Student: The target is the FHA domain-containing protein from Micrococcales, and the binder is a nanobody; each chain is numbered sequentially.
Target sequence: MSASYTVGRSPQADIHVDDEYASPLHARLYQDDAGQVWVEDLASTNGTFVNDVRAPLGTPVRVGPGDTVRVGRTALPWRP
Starting binder, the first reference: EVQLVESGGGLVQAGGSLRLSCVASGITIGDNWMAWYRQPPGNERDWVATILLSAAKYADSVKGRFTVSRDNAKNTLYLQMNSLEPEDTATYYCWDFNYDIWGQGTLVTVSS

Here is the predicted structure of the unmutated complex.
């Protein structure tokens, strides 16, 4: 596992989102040893979505170039 | 066409410093998920550092010695390498996840 980032409303999150619908530690983004990028919901209140499909709790979902990742009402900034 | 072009590599003595540049063209790097990897001679490519937005992460072997940053006005990603060791000898590659593209690499040789 290369890089791992927490995403959330908490100032302690690696990626801070100013969003009342985001949990303090909402989701985790990481890159596996094969170079694939994943998002995992951290039992958030309002869910984590990849291309508008809700990520299951405890199940990492692959994120490809151009995919949209949303936490609460905030879409994360990487796009093609 | 979309390109990443690394530069700034060279021969340096142990303890020295180098700054690598990765200039992007055909895209705006903005806040993209970008990283530096390195391939030591005869070895597999290893992760070095990653930046997403303003948040940087580092491999344990370079933490405290290397700093990744970017200058959006110059559309350039940087890797500042301090306190270089012979084990840092490698070809260094820039990667942009958002466009899934790699640069051609720049060679860093650290001598004793």
């Amino acid at each position: 596992m290369s890089a791992s980032y927490t995403v959330g409303r908490s100032p302690q999150a690696d990626i801070h989102v100013d969003d009342e619908y985001a949990s303090p530690l909402h989701a985790r983004l990481y890159q596996d040893d094969a170079g694939q990028v994943w998002v995992e919901d951290l039992a958030s209140t309002n869910g984590t979505f990849v291309n508008d499909v809700r990520a299951p709790l405890g199940t990492p979902v692959r994120v490809g170039p151009g995919d949209t990742v949303r936490v609460g009402r905030t879409a994360l900034p990487w796009r093609p | 066409e979309v390109q990443l072009v690394e530069s700034g590599g060279g021969l340096v003595q142990a303890g020295g410093s180098l700054r690598l540049s990765c200039v992007a063209s055909g895209i705006t790097i903005g806040d993209n998920w970008m990283a530096w990897y390195r391939q030591p001679p005869g070895n597999e490519r290893d992760w070095v550092a990653t930046i997403l937005l303003s948040a940087a992460k580092y491999a344990d072997s370079v933490k405290g010695r290397f700093t990744v940053s970017r200058d959006n006005a110059k559309n350039t990603l940087y890797l500042q390498m301090n306190s270089l060791e012979p084990e840092d000898t490698a070809t260094y590659y820039c990667w942009d996840f958002n466009y899934d593209i790699w640069g051609q690499g720049t060679l860093v040789t650290v001598s004793s």
Structures and verdicts alike are computed here, not measured at the bench. Take the first design: Thr50 to Phe in CDR2 with Tyr99 to Val in CDR3. Is it better, worse or the same as the reference for binding the target?

Tutor: Much worse, by prediction, so the reference stands. In the reference, Thr50 lies against the target's Ala3 and Tyr5, and its backbone hydrogen-bonds to Tyr5. Tyr99 rests on the target's Pro80. The variant's modelled pose is too uncertain to show what replaces these contacts. One inference is that bulky Phe crowds a spot suited to a small residue, though Val99 may share the blame.

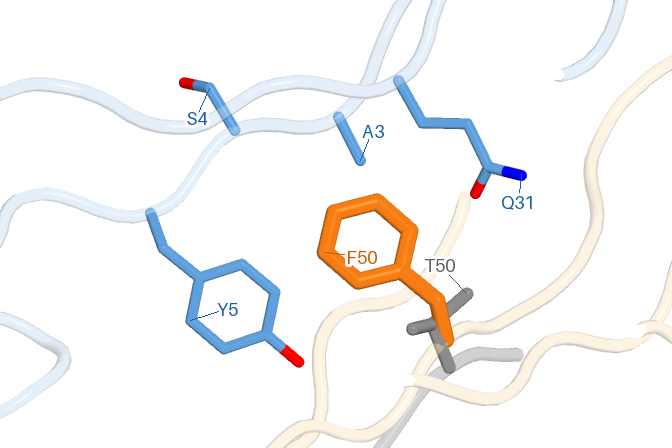
Thr50 to Phe, old side chain gray and new one orange, with target residues Ala3, Ser4, Tyr5 and Gln31 in blue. The close-ups each come from a single predicted structure, whose polar contacts are dashed; the discussion ignores those that don't recur across predictions.

Student: What happens to affinity when three substitutions arrive together: Trp33 to Leu in CDR1, and Ala55 to Ser and Lys57 to Trp in CDR2?

Tutor: Predicted affinity falls sharply, and none of the three is kept. Trp33 covers the target's Tyr5, Leu29, Tyr30, Val37 and Trp78. Ala55 touches Tyr5 and hydrogen-bonds to it through its backbone. Lys57 forms a salt bridge with Asp14, hydrogen-bonds to the backbone of Ser4, and touches Ala3 and Tyr5. The new contacts can't be read reliably, but Trp57 has no charge to offer Asp14, which probably hurts.

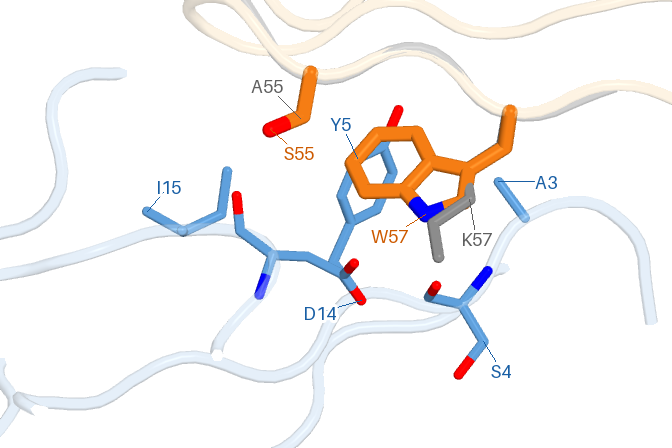
Lys57 to Trp and Ala55 to Ser, laid onto the earlier design's pose, near target residues Ala3, Ser4, Tyr5, Asp14 and Ile15.

Student: Sort this one: Ile51 to Gln and Leu53 to Val in CDR2, plus Asp100 to Phe in CDR3. Stronger binder, weaker binder, or no change?

Tutor: Weaker binder, by a wide predicted margin; the reference is unchanged. Leu53 packs against the target's Ile15 and Pro77, while Ile51 only grazes Tyr5 and Asp100 only grazes Pro65. No trustworthy pose shows the replacements at work. Val is shorter than Leu and may fill the space by Ile15 and Pro77 less well, but the three effects can't be separated.

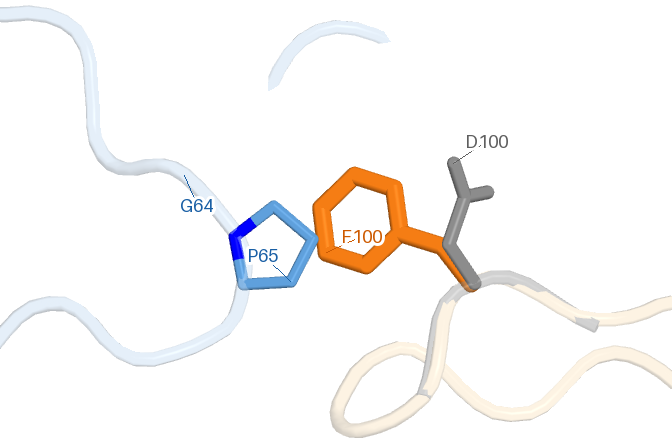
Asp100 to Phe, laid onto the earlier design's pose, near target residues Gly64 and Pro65.

Student: Now two CDR2 substitutions, Thr50 to Gln and Leu52 to Gly. Which way does binding move?

Tutor: Downward, and far, according to the prediction. The reference keeps both original residues. Thr50 touches Ala3 and Tyr5 of the target; Leu52 packs on Tyr5, Ile15 and Trp78. Each also hydrogen-bonds to Tyr5 through its backbone. The variant's own contacts are unresolved. Gly has no side chain, so the hydrophobic cover Leu52 gave is presumably lost.

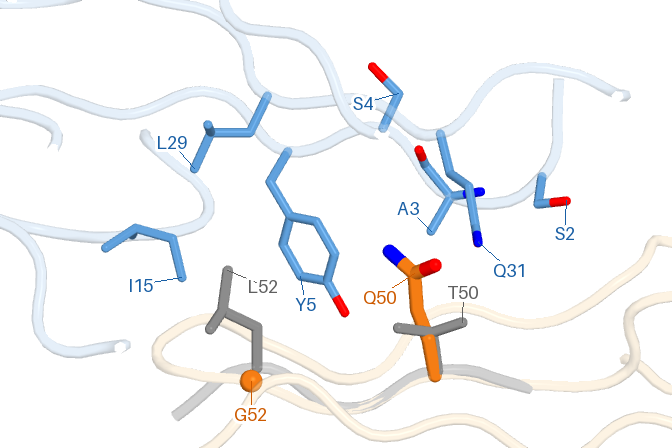
Thr50 to Gln and Leu52 to Gly, laid onto the earlier design's pose, near target residues including Ala3, Tyr5, Ile15 and Leu29.

Student: Here's a claim: with Asn98 to Asp and Asp100 to Glu, both in CDR3, the design and the reference bind about equally. True or false?

Tutor: False; the variant is predicted to bind worse, so the reference carries on. Yet the contacts look respectable. Asn98 sits on the target's Trp78, whereas Asp98 forms a salt bridge with Arg79 and touches Pro80. Residue 100 goes from a light touch on Pro65 to firmer packing as Glu. Lys57 does lose its contact with Ala3, but the contacts as a whole don't explain the verdict. A new salt bridge is no guarantee of a better prediction.

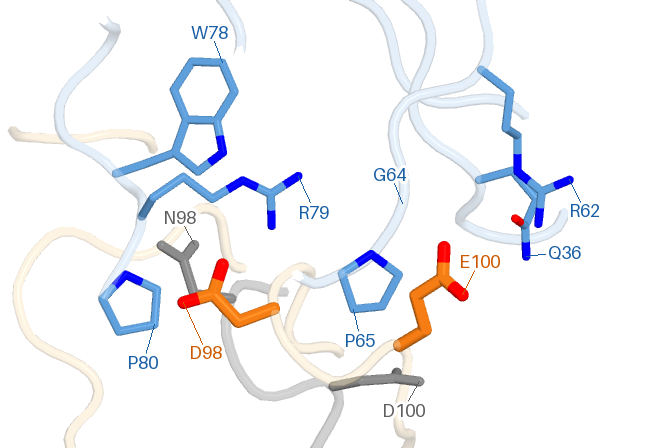
Asn98 to Asp and Asp100 to Glu, near target residues including Pro65, Trp78, Arg79 and Pro80.

Student: Staying in CDR3, are Phe97 to Tyr and Asn98 to Gln likely to be harmful together?

Tutor: Yes, likely harmful: binding is predicted to be worse, and the reference remains. Phe97 packs among the target's Val37, Val63, Gly64 and Pro65, next to Asn98 on Trp78. The pose with Tyr97 and Gln98 isn't dependable enough to describe. Tyr adds a polar hydroxyl to a ring in largely nonpolar surroundings, which may be unfavorable, but Gln98 could matter as much.

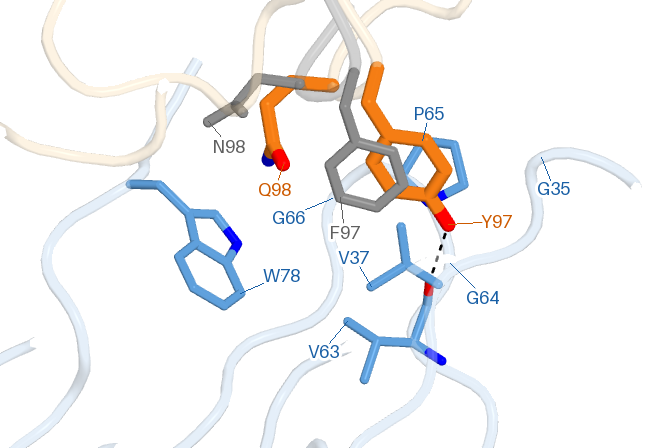
Phe97 to Tyr and Asn98 to Gln, near target residues including Val37, Val63, Pro65 and Trp78.

Student: Take Lys57 to Leu in CDR2 with Phe97 to His in CDR3. Better, worse or the same?

Tutor: Worse, on the computed ranking, and neither substitution is adopted. Lys57 is the residue that pairs with the target's Asp14 and hydrogen-bonds to the Ser4 backbone; Phe97 fills the Val37, Val63, Gly64 and Pro65 site. The replacements have no clear modelled contacts. Leu can't form a salt bridge, a likely cost, though His97 changes a second important site at once.

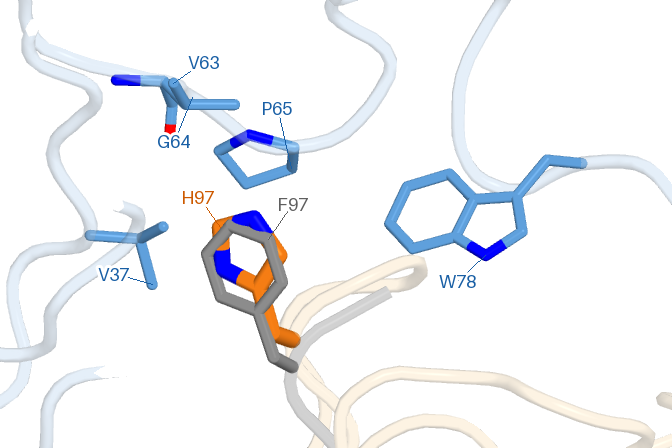
Phe97 to His, near target residues Val37, Val63, Gly64, Pro65 and Trp78.

Student: What happens to affinity when Trp33 becomes Gln in CDR1, while Phe97 becomes Tyr and Tyr99 becomes Met in CDR3?

Tutor: It falls a long way, the prediction says, and the reference holds. Three contact residues change together: Trp33 on Tyr5, Leu29, Tyr30, Val37 and Trp78; Phe97 on Val37, Val63, Gly64 and Pro65; and Tyr99 on Pro80. Where the new side chains settle is unclear. Gln is polar and lacks an aromatic ring, so it seems a poor stand-in for Trp33, but the design doesn't isolate that loss.

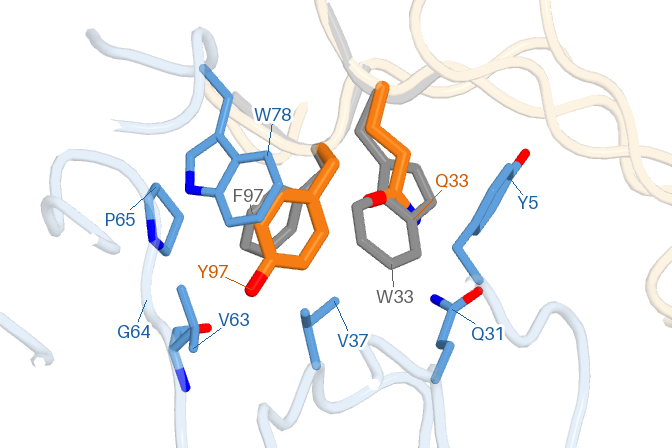
Phe97 to Tyr and Trp33 to Gln, laid onto the earlier design's pose, near target residues including Tyr5, Val37, Pro65 and Trp78.

Student: Sort the next one: Gly30 to Ser and Asp31 to Phe in CDR1, with Phe97 to Trp in CDR3.

Tutor: Stronger binder, by a large predicted margin. All three substitutions enter the reference. Trp97 keeps Phe97's contacts with the target's Val37, Val63, Gly64 and Pro65 and adds Trp78. Residue 31, which had no steady contact as Asp, packs on Pro77 as Phe. Residue 30 has none before or after. Elsewhere, Asn32 gains a hydrogen bond to the Arg79 backbone and Tyr99 packs on Arg79, while Trp33 gives up Trp78. The larger aromatic surface of Trp97 plausibly helps, but credit belongs to the set.

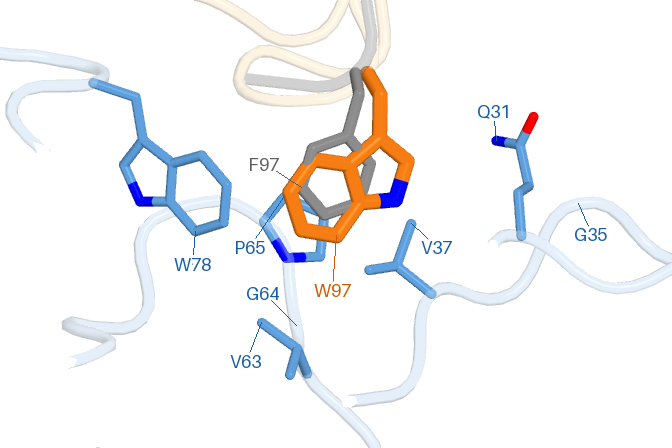
Phe97 to Trp, near target residues including Val37, Val63, Pro65 and Trp78.

Student: From that new reference, try Trp33 to Tyr in CDR1 with Leu52 to Glu and Ala56 to Val in CDR2. Which direction does binding take?

Tutor: Downward, with a large predicted loss, so the reference keeps its residues. Trp33 covers Tyr5, Leu29, Tyr30 and Val37 of the target, Leu52 packs on Tyr5, Ile15 and Trp78, and Ala56 merely brushes Tyr5. The variant's pose is too doubtful for a contact comparison. Placing Glu's negative charge where Leu52 meets nonpolar groups is a likely problem, alongside whatever Tyr33 and Val56 do.

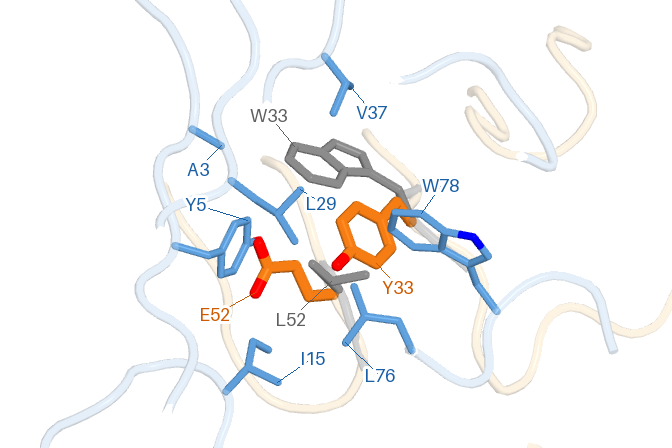
Trp33 to Tyr and Leu52 to Glu, laid onto the earlier design's pose, near target residues including Tyr5, Ile15, Leu29 and Trp78.

Student: Claim: Ala55 to Ser in CDR2, with Trp97 to Phe and Tyr99 to Asp in CDR3, leaves binding about equal to the reference. True or false?

Tutor: False; it is predicted to bind far worse, and the reference doesn't change. Ser55 retains Ala55's contact and backbone hydrogen bond with Tyr5. Phe97 loses the target's Trp78 but keeps the rest of its site, and Asp99 loses Tyr99's contact with Arg79. Phe31 also leaves Pro77, and Asn32 drops its hydrogen bond to the Arg79 backbone. New contacts from Trp33 to Trp78 and Asp100 to Pro65 evidently don't compensate. Less aromatic surface at 97 and 99 is a reasonable suspect.

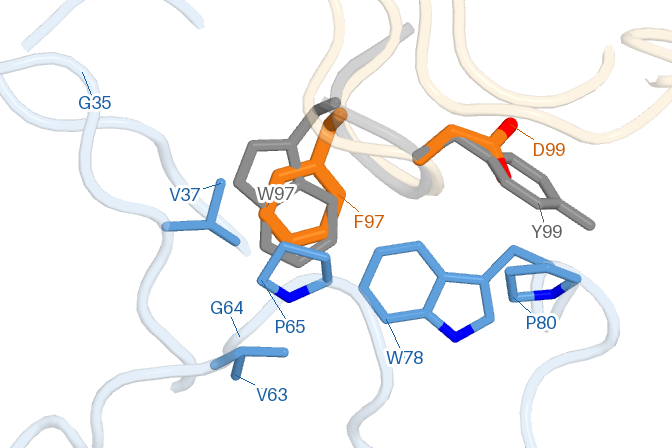
Trp97 to Phe and Tyr99 to Asp, near target residues including Val37, Pro65, Trp78 and Pro80.

Student: Is it likely to be harmful to put Asn at Phe31 in CDR1 and Ser at Ala55 in CDR2?

Tutor: No, likely beneficial: this pair is predicted to bind better, and both substitutions join the reference. Asn31 still touches the target's Pro77 and adds a side-chain hydrogen bond to its backbone. Ser55 keeps the Tyr5 contacts and adds a side-chain hydrogen bond to the Asp14 backbone. Asn98 loses a backbone hydrogen bond to Arg79. The two small polar side chains probably help by reaching target backbone, but their shares are unknown.

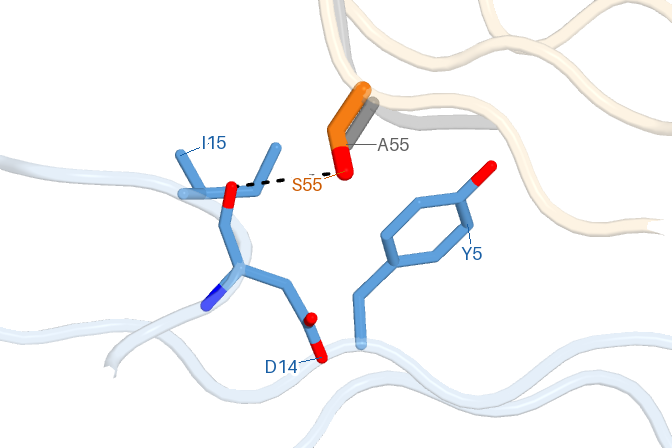
Ala55 to Ser, near target residues Tyr5, Asp14 and Ile15.

Student: Next, Leu52 and Leu53 in CDR2 both become Phe, and Tyr99 in CDR3 becomes His. Better, worse or the same as the updated reference?

Tutor: Worse, in the prediction, so the reference stays put. Phe52 keeps Tyr5, Ile15 and Trp78 and adds Leu29, but the backbone hydrogen bond to Tyr5 goes. Phe53 still packs on Ile15 and Pro77. His99 trades Arg79 for contact and a hydrogen bond at Pro80. Meanwhile Ser55 loses its hydrogen bond to Asp14, Asn31 its packing on Pro77, and Trp97 its contact with Trp78. The bulkier Phe side chains may disturb their neighbors, outweighing the local gains.

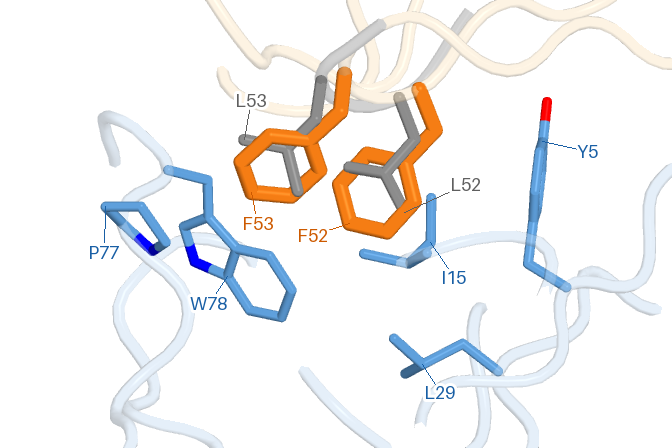
Leu52 to Phe and Leu53 to Phe, near target residues Tyr5, Ile15, Leu29, Pro77 and Trp78.

Student: What happens to affinity with Trp33 to Phe in CDR1, Ser55 to Thr in CDR2 and Tyr99 to His in CDR3?

Tutor: Predicted affinity drops steeply; nothing is carried forward. Phe33 still meets Tyr5 and Val37 and picks up Gln31, but loses Leu29 and Tyr30. Thr55 preserves Ser55's hydrogen bonds and also packs on Asp14. His99 has only slight contact with Arg79 and Pro80, and Leu52 loses its backbone hydrogen bond to Tyr5. Phe is smaller than Trp, which may explain the reduced cover at 33, but not necessarily the whole drop.

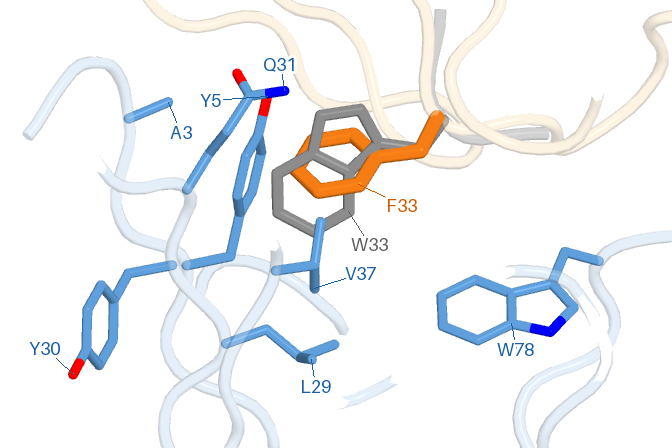
Trp33 to Phe, near target residues including Tyr5, Leu29, Tyr30 and Val37.

Student: Sort this pair: Ser30 to Thr in CDR1 and Trp97 to Asn in CDR3.

Tutor: Weaker binder, and much weaker by prediction, so Ser30 and Trp97 stay. Trp97 packs on the target's Val37, Val63, Gly64, Pro65 and Trp78; Asn97 makes only faint contact with Gln31, Gly35 and Val37. Ser30's slight touch on Arg79 and Pro80 disappears with Thr. Asn31 and Asn32 also lose their hydrogen bonds to the Pro77 and Arg79 backbones. Small, polar Asn probably can't fill the site Trp97 occupied.

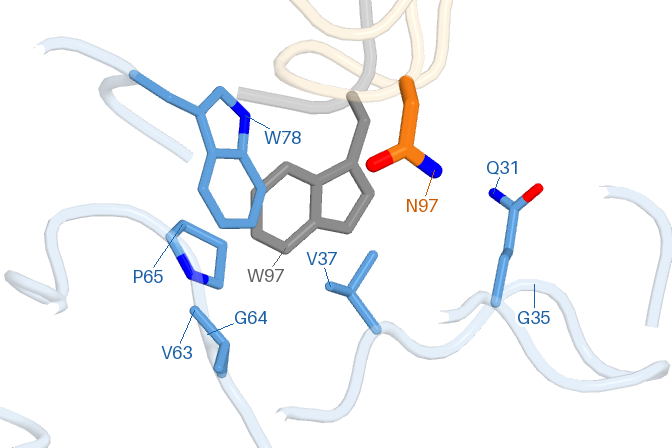
Trp97 to Asn, near target residues including Val37, Val63, Pro65 and Trp78.

Student: And with Trp33 to Leu in CDR1, Leu53 to Gly in CDR2 and Trp97 to Leu in CDR3, which way does binding go?

Tutor: Downward again, by a large predicted margin, leaving the reference intact. Trp33 and Trp97 hold the broad contacts already described, and Leu53 packs on Ile15 and Pro77. The model gives no firm placement for their replacements. All three side chains shrink, so lost hydrophobic cover is the likely theme, without showing which loss matters most.

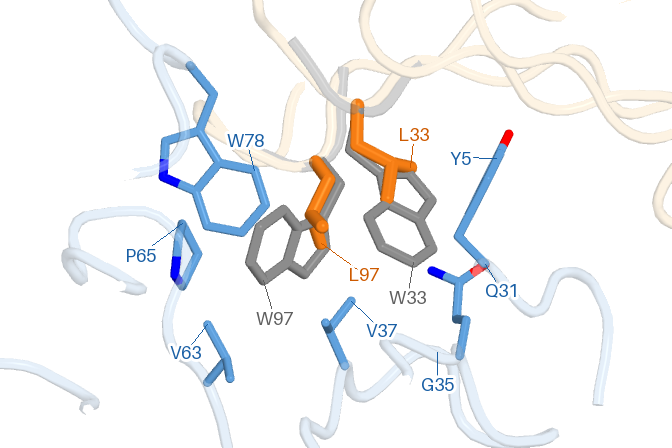
Trp97 to Leu and Trp33 to Leu, laid onto the earlier design's pose, near target residues including Tyr5, Val37, Pro65 and Trp78.

Student: Which design is best overall, then?

Tutor: The one carrying Gly30 to Ser, Asp31 to Asn, Ala55 to Ser and Phe97 to Trp, predicted to bind far better than the start.
Best design: EVQLVESGGGLVQAGGSLRLSCVASGITISNNWMAWYRQPPGNERDWVATILLSSAKYADSVKGRFTVSRDNAKNTLYLQMNSLEPEDTATYYCWDWNYDIWGQGTLVTVSS

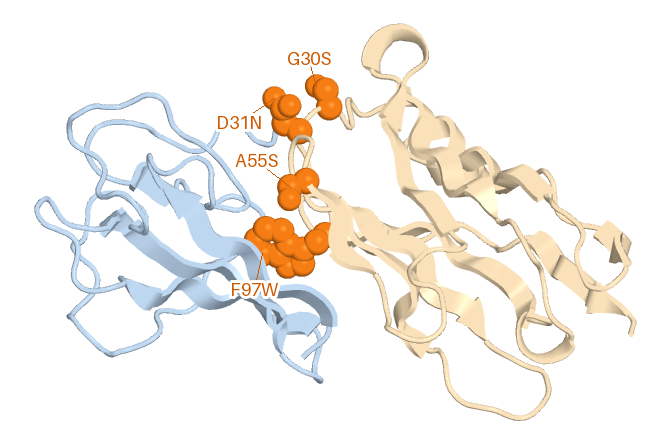
The whole final complex, target pale blue and binder pale orange, with side chains that differ from the start as orange spheres.

Student: What does this target want from a binder?

Tutor: The predictions favor large aromatics at two positions. Trp97 fits the Val37, Val63, Gly64, Pro65 and Trp78 site, and Trp33 covers Tyr5, Leu29, Tyr30 and Val37. Every design that replaced either Trp ranked lower, even with Phe or Tyr. In CDR2, they favor Leu at 52 and 53 against the nonpolar surface around Ile15, small Thr50 beside Ala3 and Tyr5, and positively charged Lys57 for Asp14.

Small polar side chains suit the edges: Asn31 and Ser55 can reach the backbones of Pro77 and Asp14, and Asn32 that of Arg79. Tyr99 is worth keeping too, since designs with Val, Met, Asp or His there all fell back.

Avoid shrinking the Trp residues, putting charge at 52, or removing it from 57. Hold these lessons loosely, because every design changed at least two residues, so no single substitution was tested alone.